# Substitutions in a minibinder directed at a bacterial PadR family transcriptional regulator

The binder covers a largely helical surface of its target, a bacterial PadR family transcriptional regulator. The site takes in the N-terminal helix, a nearby helical stretch with its adjoining loops, and the C-terminal end of the sequence shown, and it mixes hydrophobic side chains with charged ones. The 94-residue minibinder meets it with its second and third helices and the loop between them.

Target sequence: MATIDLIVLGMLKRESLSAYDIQKLVEYRNISKWVKISTPSIYKKVIQLEEKGLITSRTEKDRKMPEKAVYTLTDEGKEEFEKL

Starting binder sequence: SSKALKKIIKDARKNMLKEFKKKAKEAAKKNGSKSKYKKNGLSESDKQEVFSKALEDTMKKAKKLKISDVDEIFDLMDENFSAVEDEMKKLLSQ

Co-folded model of the target and the binder:
Amino acid sequence: MATIDLIVLGMLKRESLSAYDIQKLVEYRNISKWVKISTPSIYKKVIQLEEKGLITSRTEKDRKMPEKAVYTLTDEGKEEFEKL
Amino acid sequence: SSKALKKIIKDARKNMLKEFKKKAKEAAKKNGSKSKYKKNGLSESDKQEVFSKALEDTMKKAKKLKISDVDEIFDLMDENFSAVEDEMKKLLSQ
């Protein structure tokens, strides 16, 4: 579904985000009013986009918090966003 | 420009209302209703289908105009989402 790709890539075009950050933005913006989107589907989408090389991850380590992957849009991801 | 984006969103609002009316008319016809529209003829799935298509089309059109700030797009869609829901409720209540 191109709509979820557009949303996730568009958010990552603004700033690097974890999957949790994306989930919280989806909740904050109340995006479920417009599209059928769930927490599992966000995590699945992020994995798929990384497998395609459209986003890349860096693990942030914080002694007070669990490790998390922070995603950044690649040049290929920027191209895909504009093409969609 | 902001003006071009506002027009895209206004057109999306009109298209959403057209699609809702079409779906409601079809549901009323199938049920033999004398009302122009069936009051409870639209499921949440039908509503999301119309909204999702409108959002997708809006984002694609905005990108072609080099407007890619998703926060601006969502702010304007939020305004039109409420308006469409209000008009749909009016229409379905007769």

All structures and binding effects described here are computed predictions, and none is an experimental finding. Each mutant is built on, and compared with, the working design, meaning the best binder sequence up to that point. Substitutions are always in the binder.

## Phenylalanine in place of Asp71

Asp71, in helix 3, forms a salt bridge with target Arg14 and a backbone hydrogen bond to target Arg29. If phenylalanine takes its place, the complex is predicted to form less readily. The ring lies against target Met11, Leu25 and Arg29, but the polar links disappear and helix 2 loses contacts with target Thr3 and Ile7. An acid probably suits this arginine-flanked spot better.

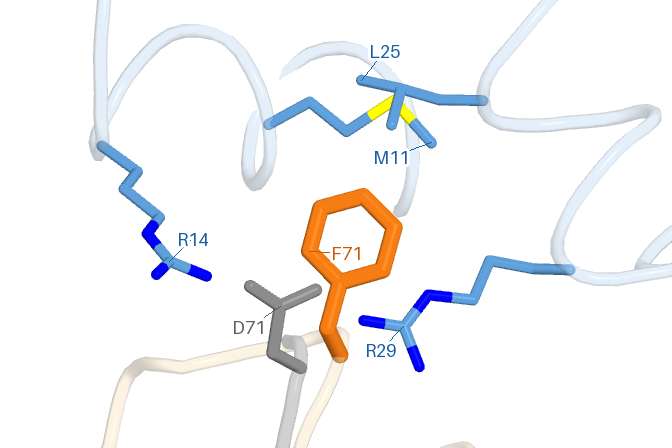
Phenylalanine in place of Asp71, with the old side chain gray, the new one orange, and target Met11, Arg14, Leu25 and Arg29 blue. The close-ups each come from a single predicted structure, whose polar contacts are dashed; the description keeps to bonds found in a majority of the models.

## Aspartate in place of Glu85

Glu85, in helix 3, has no lasting contact with the target. Predicted binding by the aspartate mutant surpasses that of the working design, and the substitution is kept. Asp85 rests against target Trp34, while binder Gln48 and Glu56 gain hydrogen bonds to the backbone of target Lys36 and Ala2, respectively. Some other contacts lapse, so the shorter side chain may help by letting the binder settle differently.

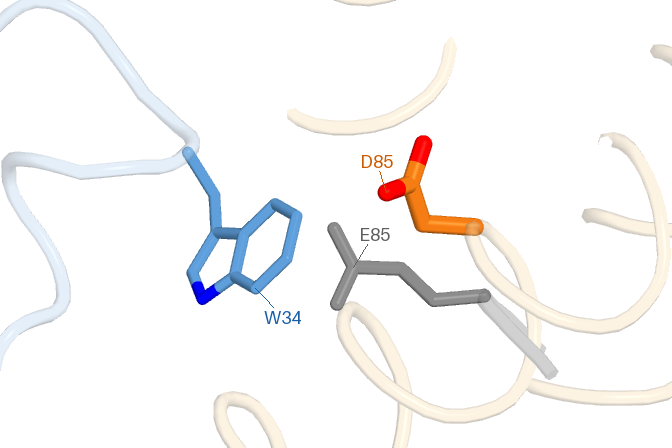
Aspartate in place of Glu85, shown with target Trp34.

## Aspartate in place of Glu56 and glutamate in place of Asp78

Glu56, in helix 2, hydrogen-bonds to target Thr3 and the Ala2 backbone, and Asp78, in helix 3, to target Trp34. Modelled binding with both substitutions worsens sharply. Asp56 holds Thr3 but releases Ala2, and Glu78 leaves Trp34 for target Arg29, Asn30 and Ile31. Helix 2 also loses packing against target Leu6, Ile7 and Leu84. Charge is unchanged, which points to side-chain reach, though either position could be responsible.

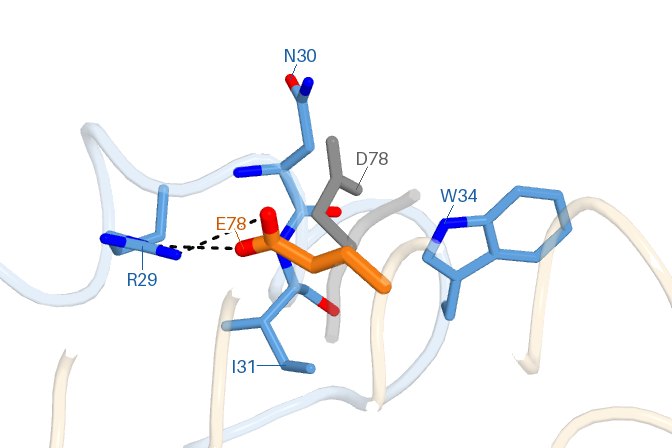
Glutamate in place of Asp78, shown with target Arg29, Asn30, Ile31 and Trp34.

## Glutamate in place of Asp75

Asp75, in helix 3, lies against target Arg29 and forms a salt bridge with it. If glutamate replaces it, the complex is expected to form more readily, and Glu75 joins the working design. It touches Arg29 without a salt bridge in this model. Binder Phe74 trades target Met11 for Leu25, and binder Asp71 loses its bridge to target Arg14. These shifts do not clearly explain the gain.

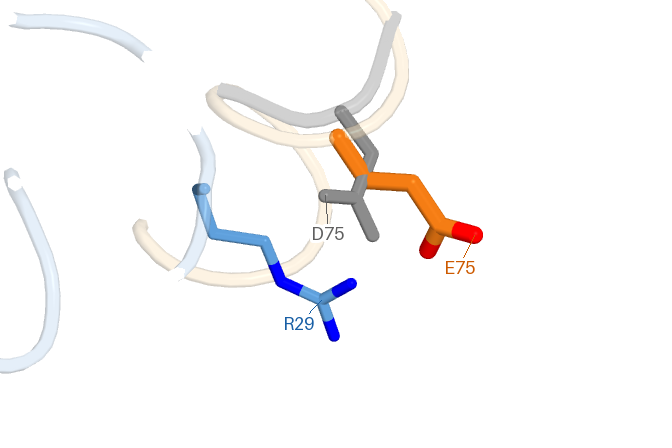
Glutamate in place of Asp75, shown with target Arg29.

## Alanine in place of Ser52

Ser52, in helix 2, only grazes target Met1, Thr3 and Val35. Computed binding by the alanine mutant resembles that of the working design, so serine stays. Ala52 sits against Met1, and the hydroxyl appears to contribute little.

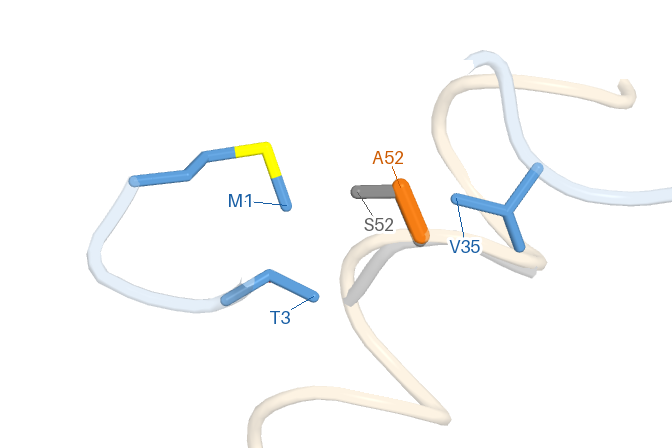
Alanine in place of Ser52, shown with target Met1, Thr3 and Val35.

## Glutamate in place of Phe74 and tyrosine in place of Asp78

Phe74, in helix 3, nestles among target Ile7, Leu25, Val26, Arg29 and Ile31, while Asp78 hydrogen-bonds to target Trp34. Predicted binding with the pair worsens greatly. The mutant cannot be placed reliably on the target, so its contacts are unknown. Burying a carboxylate among hydrophobic groups is a plausible cost, but the bulky tyrosine may also contribute.

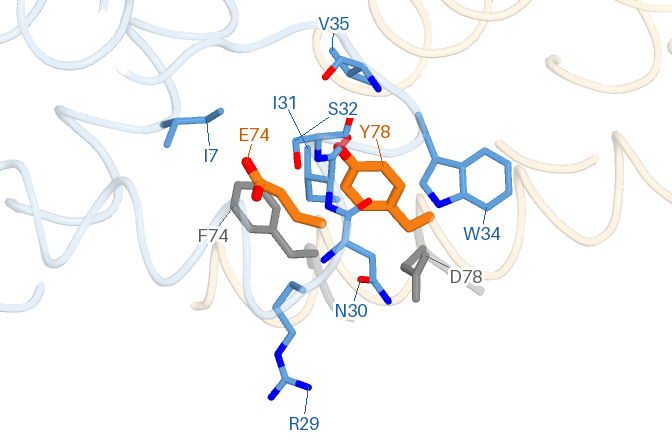
Glutamate in place of Phe74 and tyrosine in place of Asp78, overlaid on the working design's pose near target Ile7, Arg29, Ile31 and Trp34.

## Lysine in place of Glu56

Glu56 touches target Ala2 and hydrogen-bonds to target Thr3. If the binder carries lysine here, the complex is predicted to form far less readily. Lys56 lies against target Leu6 instead, and binder Gln48, Leu55 and Lys60 all lose interactions. The lysine amine cannot accept a hydrogen bond from Thr3, and its charge is probably unwelcome at the partially positive start of a target helix.

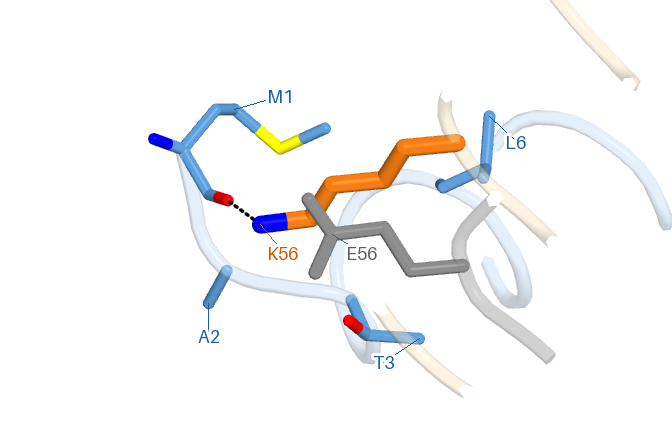
Lysine in place of Glu56, shown with target Met1, Ala2, Thr3 and Leu6.

## Tryptophan in place of Phe74

Phe74 occupies the patch formed by target Ile7, Leu25, Val26, Arg29 and Ile31. Modelled binding by the tryptophan mutant trails that of the working design. Trp74 keeps Arg29 and Ile31 and reaches target Met11, but gives up Ile7, Leu25 and Val26, and helix 2 loses contacts too. The rigid indole may be too large to seat well.

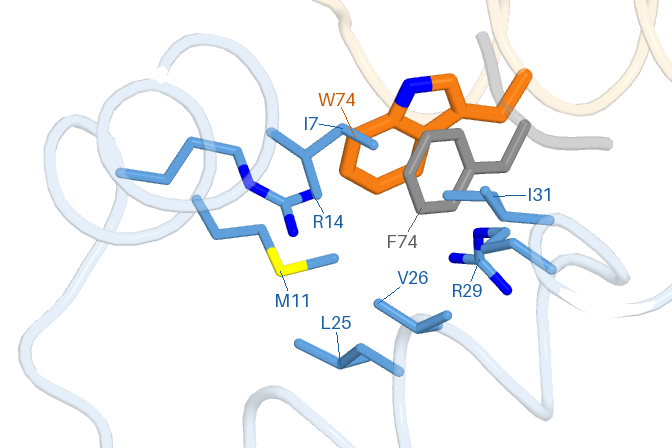
Tryptophan in place of Phe74, shown with target Ile7, Met11, Leu25, Val26, Arg29 and Ile31.

## Tyrosines in place of Gln48 and Phe51

In helix 2, Gln48 touches target Val35 and Lys36 and hydrogen-bonds to the latter's backbone, while Phe51 lies against target Trp34. Computed binding with the two tyrosines worsens markedly. Both rings meet target Lys33 and Trp34, and Tyr48 bonds to the nearby target backbone. The binder shifts, however, and its Glu56 loses target Ala2 and Thr3. Accommodating the added bulk may disturb the rest of the interface, although neither tyrosine is tested alone.

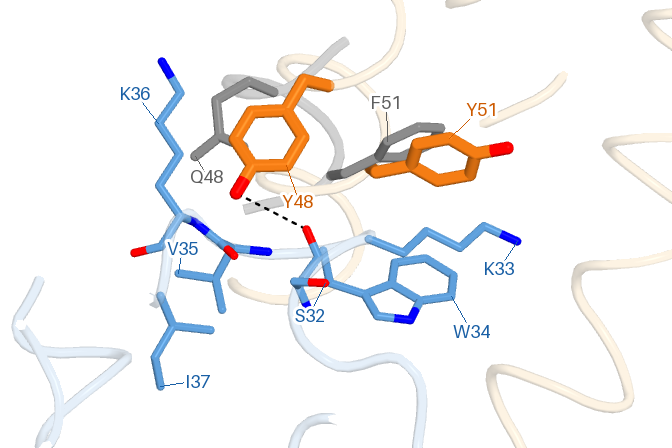
Tyrosines in place of Gln48 and Phe51, shown with target residues Ser32 through Ile37.

## Leucine in place of Met59 and methionine in place of Phe74

Met59, in helix 2, contacts target Leu6 and Ile7, and Phe74 covers the adjacent hydrophobic patch. If the binder takes both substitutions, the complex is expected to form more readily, and both are carried forward. Leu59 touches only Leu6. Met74 meets target Ile7, Leu25, Arg29 and Ile31 as before, exchanging Val26 for Met11, and binder Val70 gains Ile7. A flexible methionine may follow this surface more closely, but the benefit cannot be assigned to either substitution.

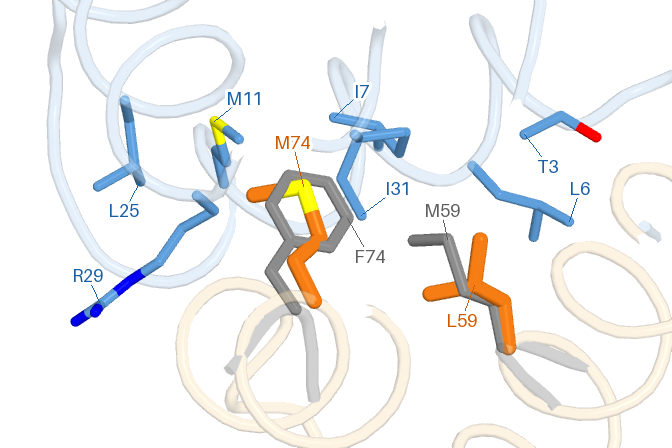
Leucine in place of Met59 and methionine in place of Phe74, shown with target Leu6, Ile7, Met11, Leu25, Arg29 and Ile31.

## Leucine in place of Phe51

Phe51 rests against target Trp34. Predicted binding by the leucine mutant falls short of that of the working design. Leu51 still touches Trp34 and its neighbors gain contacts, but binder Glu56 loses target Ala2 and binder Met74 loses target Ile7. The smaller side chain may draw this end of helix 2 inward at the expense of contacts farther away.

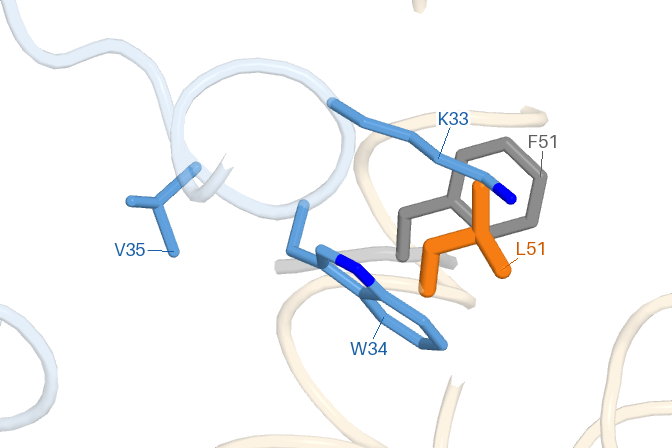
Leucine in place of Phe51, shown with target Lys33, Trp34 and Val35.

## Phenylalanine in place of Val70

Val70, early in helix 3, fits against target Ile7, Gly10 and Met11. Modelled binding with phenylalanine here worsens. The ring keeps Gly10 but turns toward target Leu6 and Phe81, while binder Lys63 loses Leu6 and binder Met74 loses Ile7. The shallow space over the glycine probably suits a compact side chain.

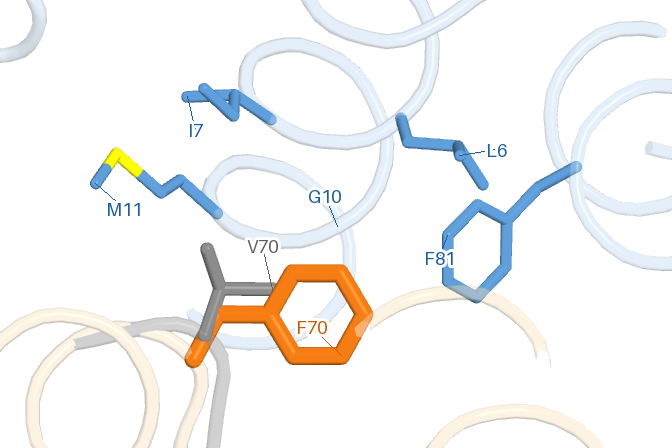
Phenylalanine in place of Val70, shown with target Leu6, Ile7, Gly10, Met11 and Phe81.

## Threonine in place of Glu56

Glu56 now touches target Met1 and Ala2 and hydrogen-bonds to the Ala2 backbone and target Thr3. If threonine replaces it, the complex is predicted to form about as readily, and glutamate is retained. Thr56 keeps only the bond to Thr3. Together with the lysine mutant, this suggests that the bond matters more than a negative charge.

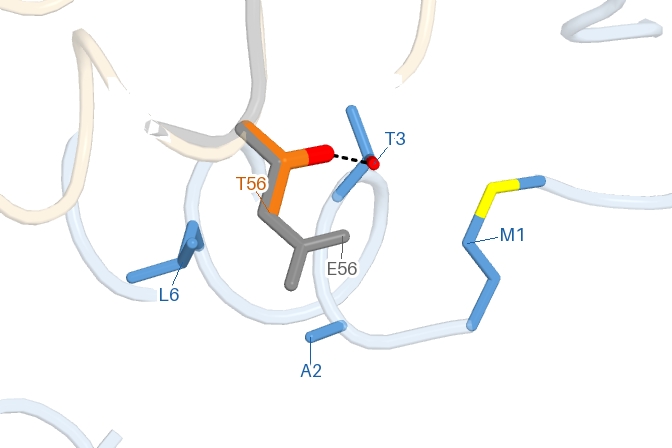
Threonine in place of Glu56, shown with target Met1, Ala2, Thr3 and Leu6.

## Leucine in place of Glu75

In the current working design, Glu75 both lies along target Arg29 and forms a salt bridge with it. Computed binding by the leucine mutant is similar to that of the working design, which stays unchanged. Leu75 preserves the packing without the charge, so contact along the arginine may be sufficient here.

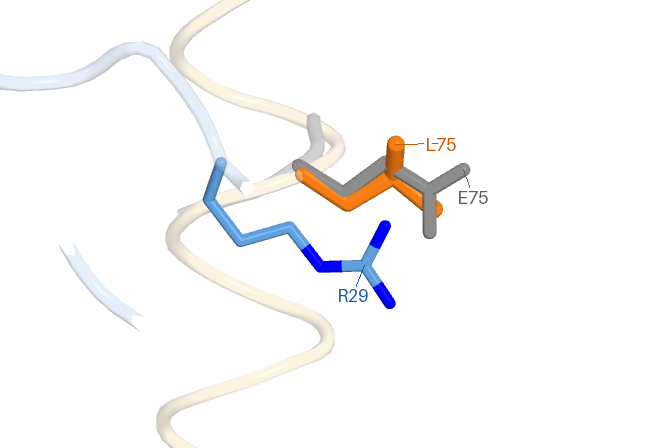
Leucine in place of Glu75, shown with target Arg29.

## Lysine in place of Ser82

Binder Ser82, in helix 3, touches target Trp34. Predicted binding with lysine here holds, and the substitution is not adopted. Lys82 meets the same tryptophan and other contacts are unchanged, suggesting room for extra length and charge.

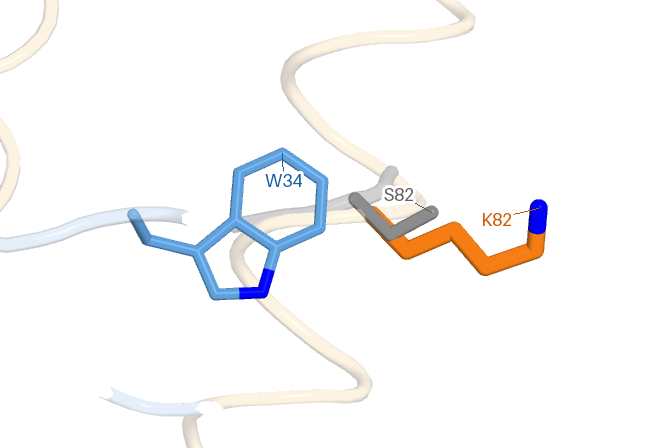
Lysine in place of Ser82, shown with target Trp34.

## Aspartate in place of Lys63 and phenylalanine in place of Lys66

Lys63, in helix 2, lies across target Leu6, Phe81, Glu82 and Leu84 and hydrogen-bonds to the backbone of Phe81 and Glu82. Lys66, in the binder's loop, forms a salt bridge with that glutamate. If both lysines are replaced, the complex is expected to form less readily. Asp63 pairs with target Lys13 and still touches target Phe81, but sits near the like charge of Glu82, while Phe66 finds no stable partner. Lost charge complementarity is a likely cause, though the two effects are not separated.

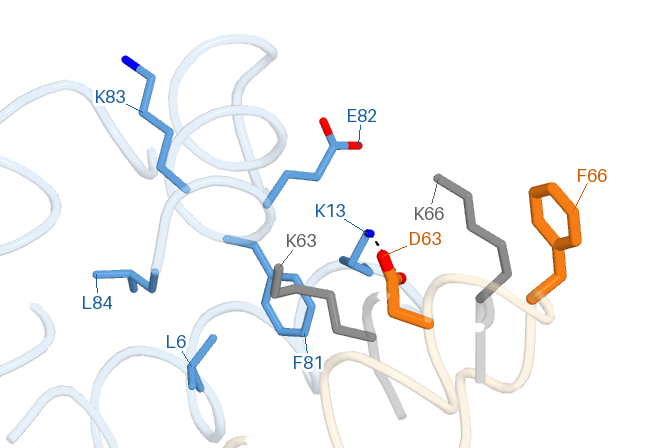
Aspartate in place of Lys63 and phenylalanine in place of Lys66, shown with target Leu6, Lys13, Phe81, Glu82 and Leu84.

## Lysine in place of Val70 and tryptophan in place of Glu75

Val70 contacts target Ile7, Gly10 and Met11, and Glu75 pairs with target Arg29. Modelled binding by this mutant falls far behind that of the working design. No dependable arrangement of the complex emerges. A long, charged side chain probably fits poorly in the valine's hydrophobic seat, but the tryptophan may share responsibility.

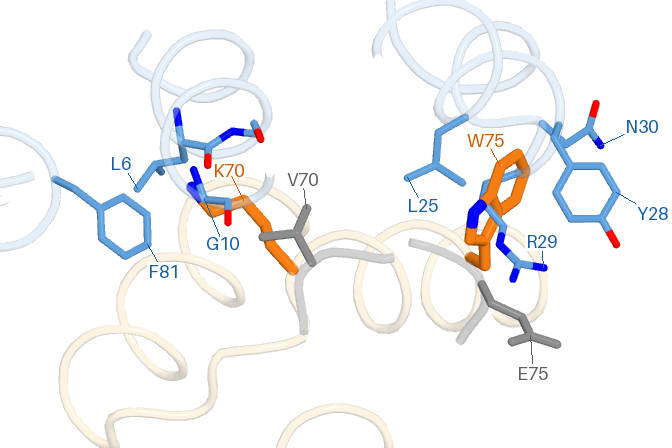
Lysine in place of Val70 and tryptophan in place of Glu75, overlaid on the working design's pose near target Ile7, Gly10, Tyr28 and Arg29.

## Tryptophan in place of Asp78

Asp78 hydrogen-bonds to target Asn30 and Trp34. Predicted binding with tryptophan here worsens severely. Trp78 lies against target Arg29 and Ile31 without those bonds, and binder Met74 loses Arg29. The indole seems both to remove a polar anchor and to crowd its neighbor.

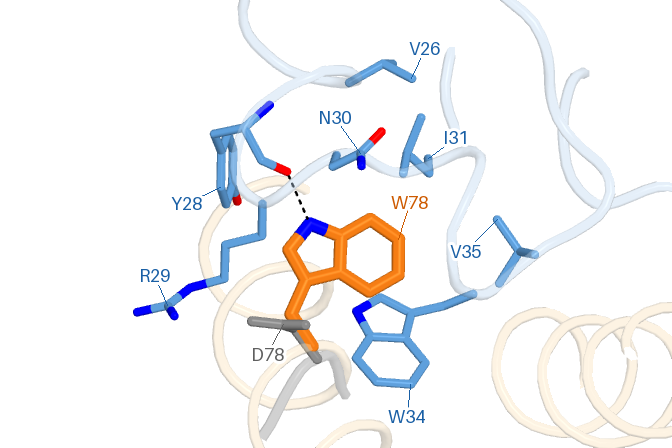
Tryptophan in place of Asp78, shown with target Arg29, Asn30, Ile31 and Trp34.

## The combined substitutions

The best design overall carries leucine in place of Met59, methionine in place of Phe74, glutamate in place of Asp75 and aspartate in place of Glu85. Its predicted binding is far better than that of the starting design, and its interface is modelled with confidence.

Final binder sequence: SSKALKKIIKDARKNMLKEFKKKAKEAAKKNGSKSKYKKNGLSESDKQEVFSKALEDTLKKAKKLKISDVDEIMELMDENFSAVDDEMKKLLSQ

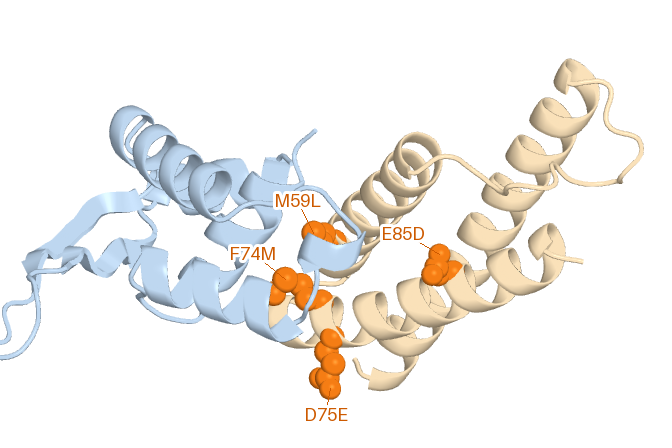
The whole final complex, with the target pale blue, the binder pale orange and side chains that differ from the start as orange spheres.

The predictions favor a hydrophobic center of moderate bulk: binder Leu59 on target Leu6, a compact Val70 over target Gly10, and Met74 spanning target Ile7, Met11, Leu25 and Ile31. Target Trp34 is surrounded by binder Phe51, Phe81, Ser82 and Asp85, with phenylalanine preferred to leucine at position 51 and aspartate to glutamate at 85.

Around that center, they favor polar groups of suitable reach and charge. These are a hydrogen-bonding glutamate or threonine at binder position 56 for target Thr3, aspartate at 71 near the target arginines, and aspartate at 78 for target Asn30 and Trp34. Lysines at 63 and 66, tested only together, suit the region around target Glu82. Binder position 75 accepts glutamate or leucine against target Arg29, while 52 tolerates alanine and 82 lysine.

The predictions argue against lysine at binder position 56, larger aromatic rings at 70, 71, 74 and 78, and paired tyrosines at 48 and 51. Charged side chains at 70 and 74 also appear best avoided, although that evidence comes only from double mutants.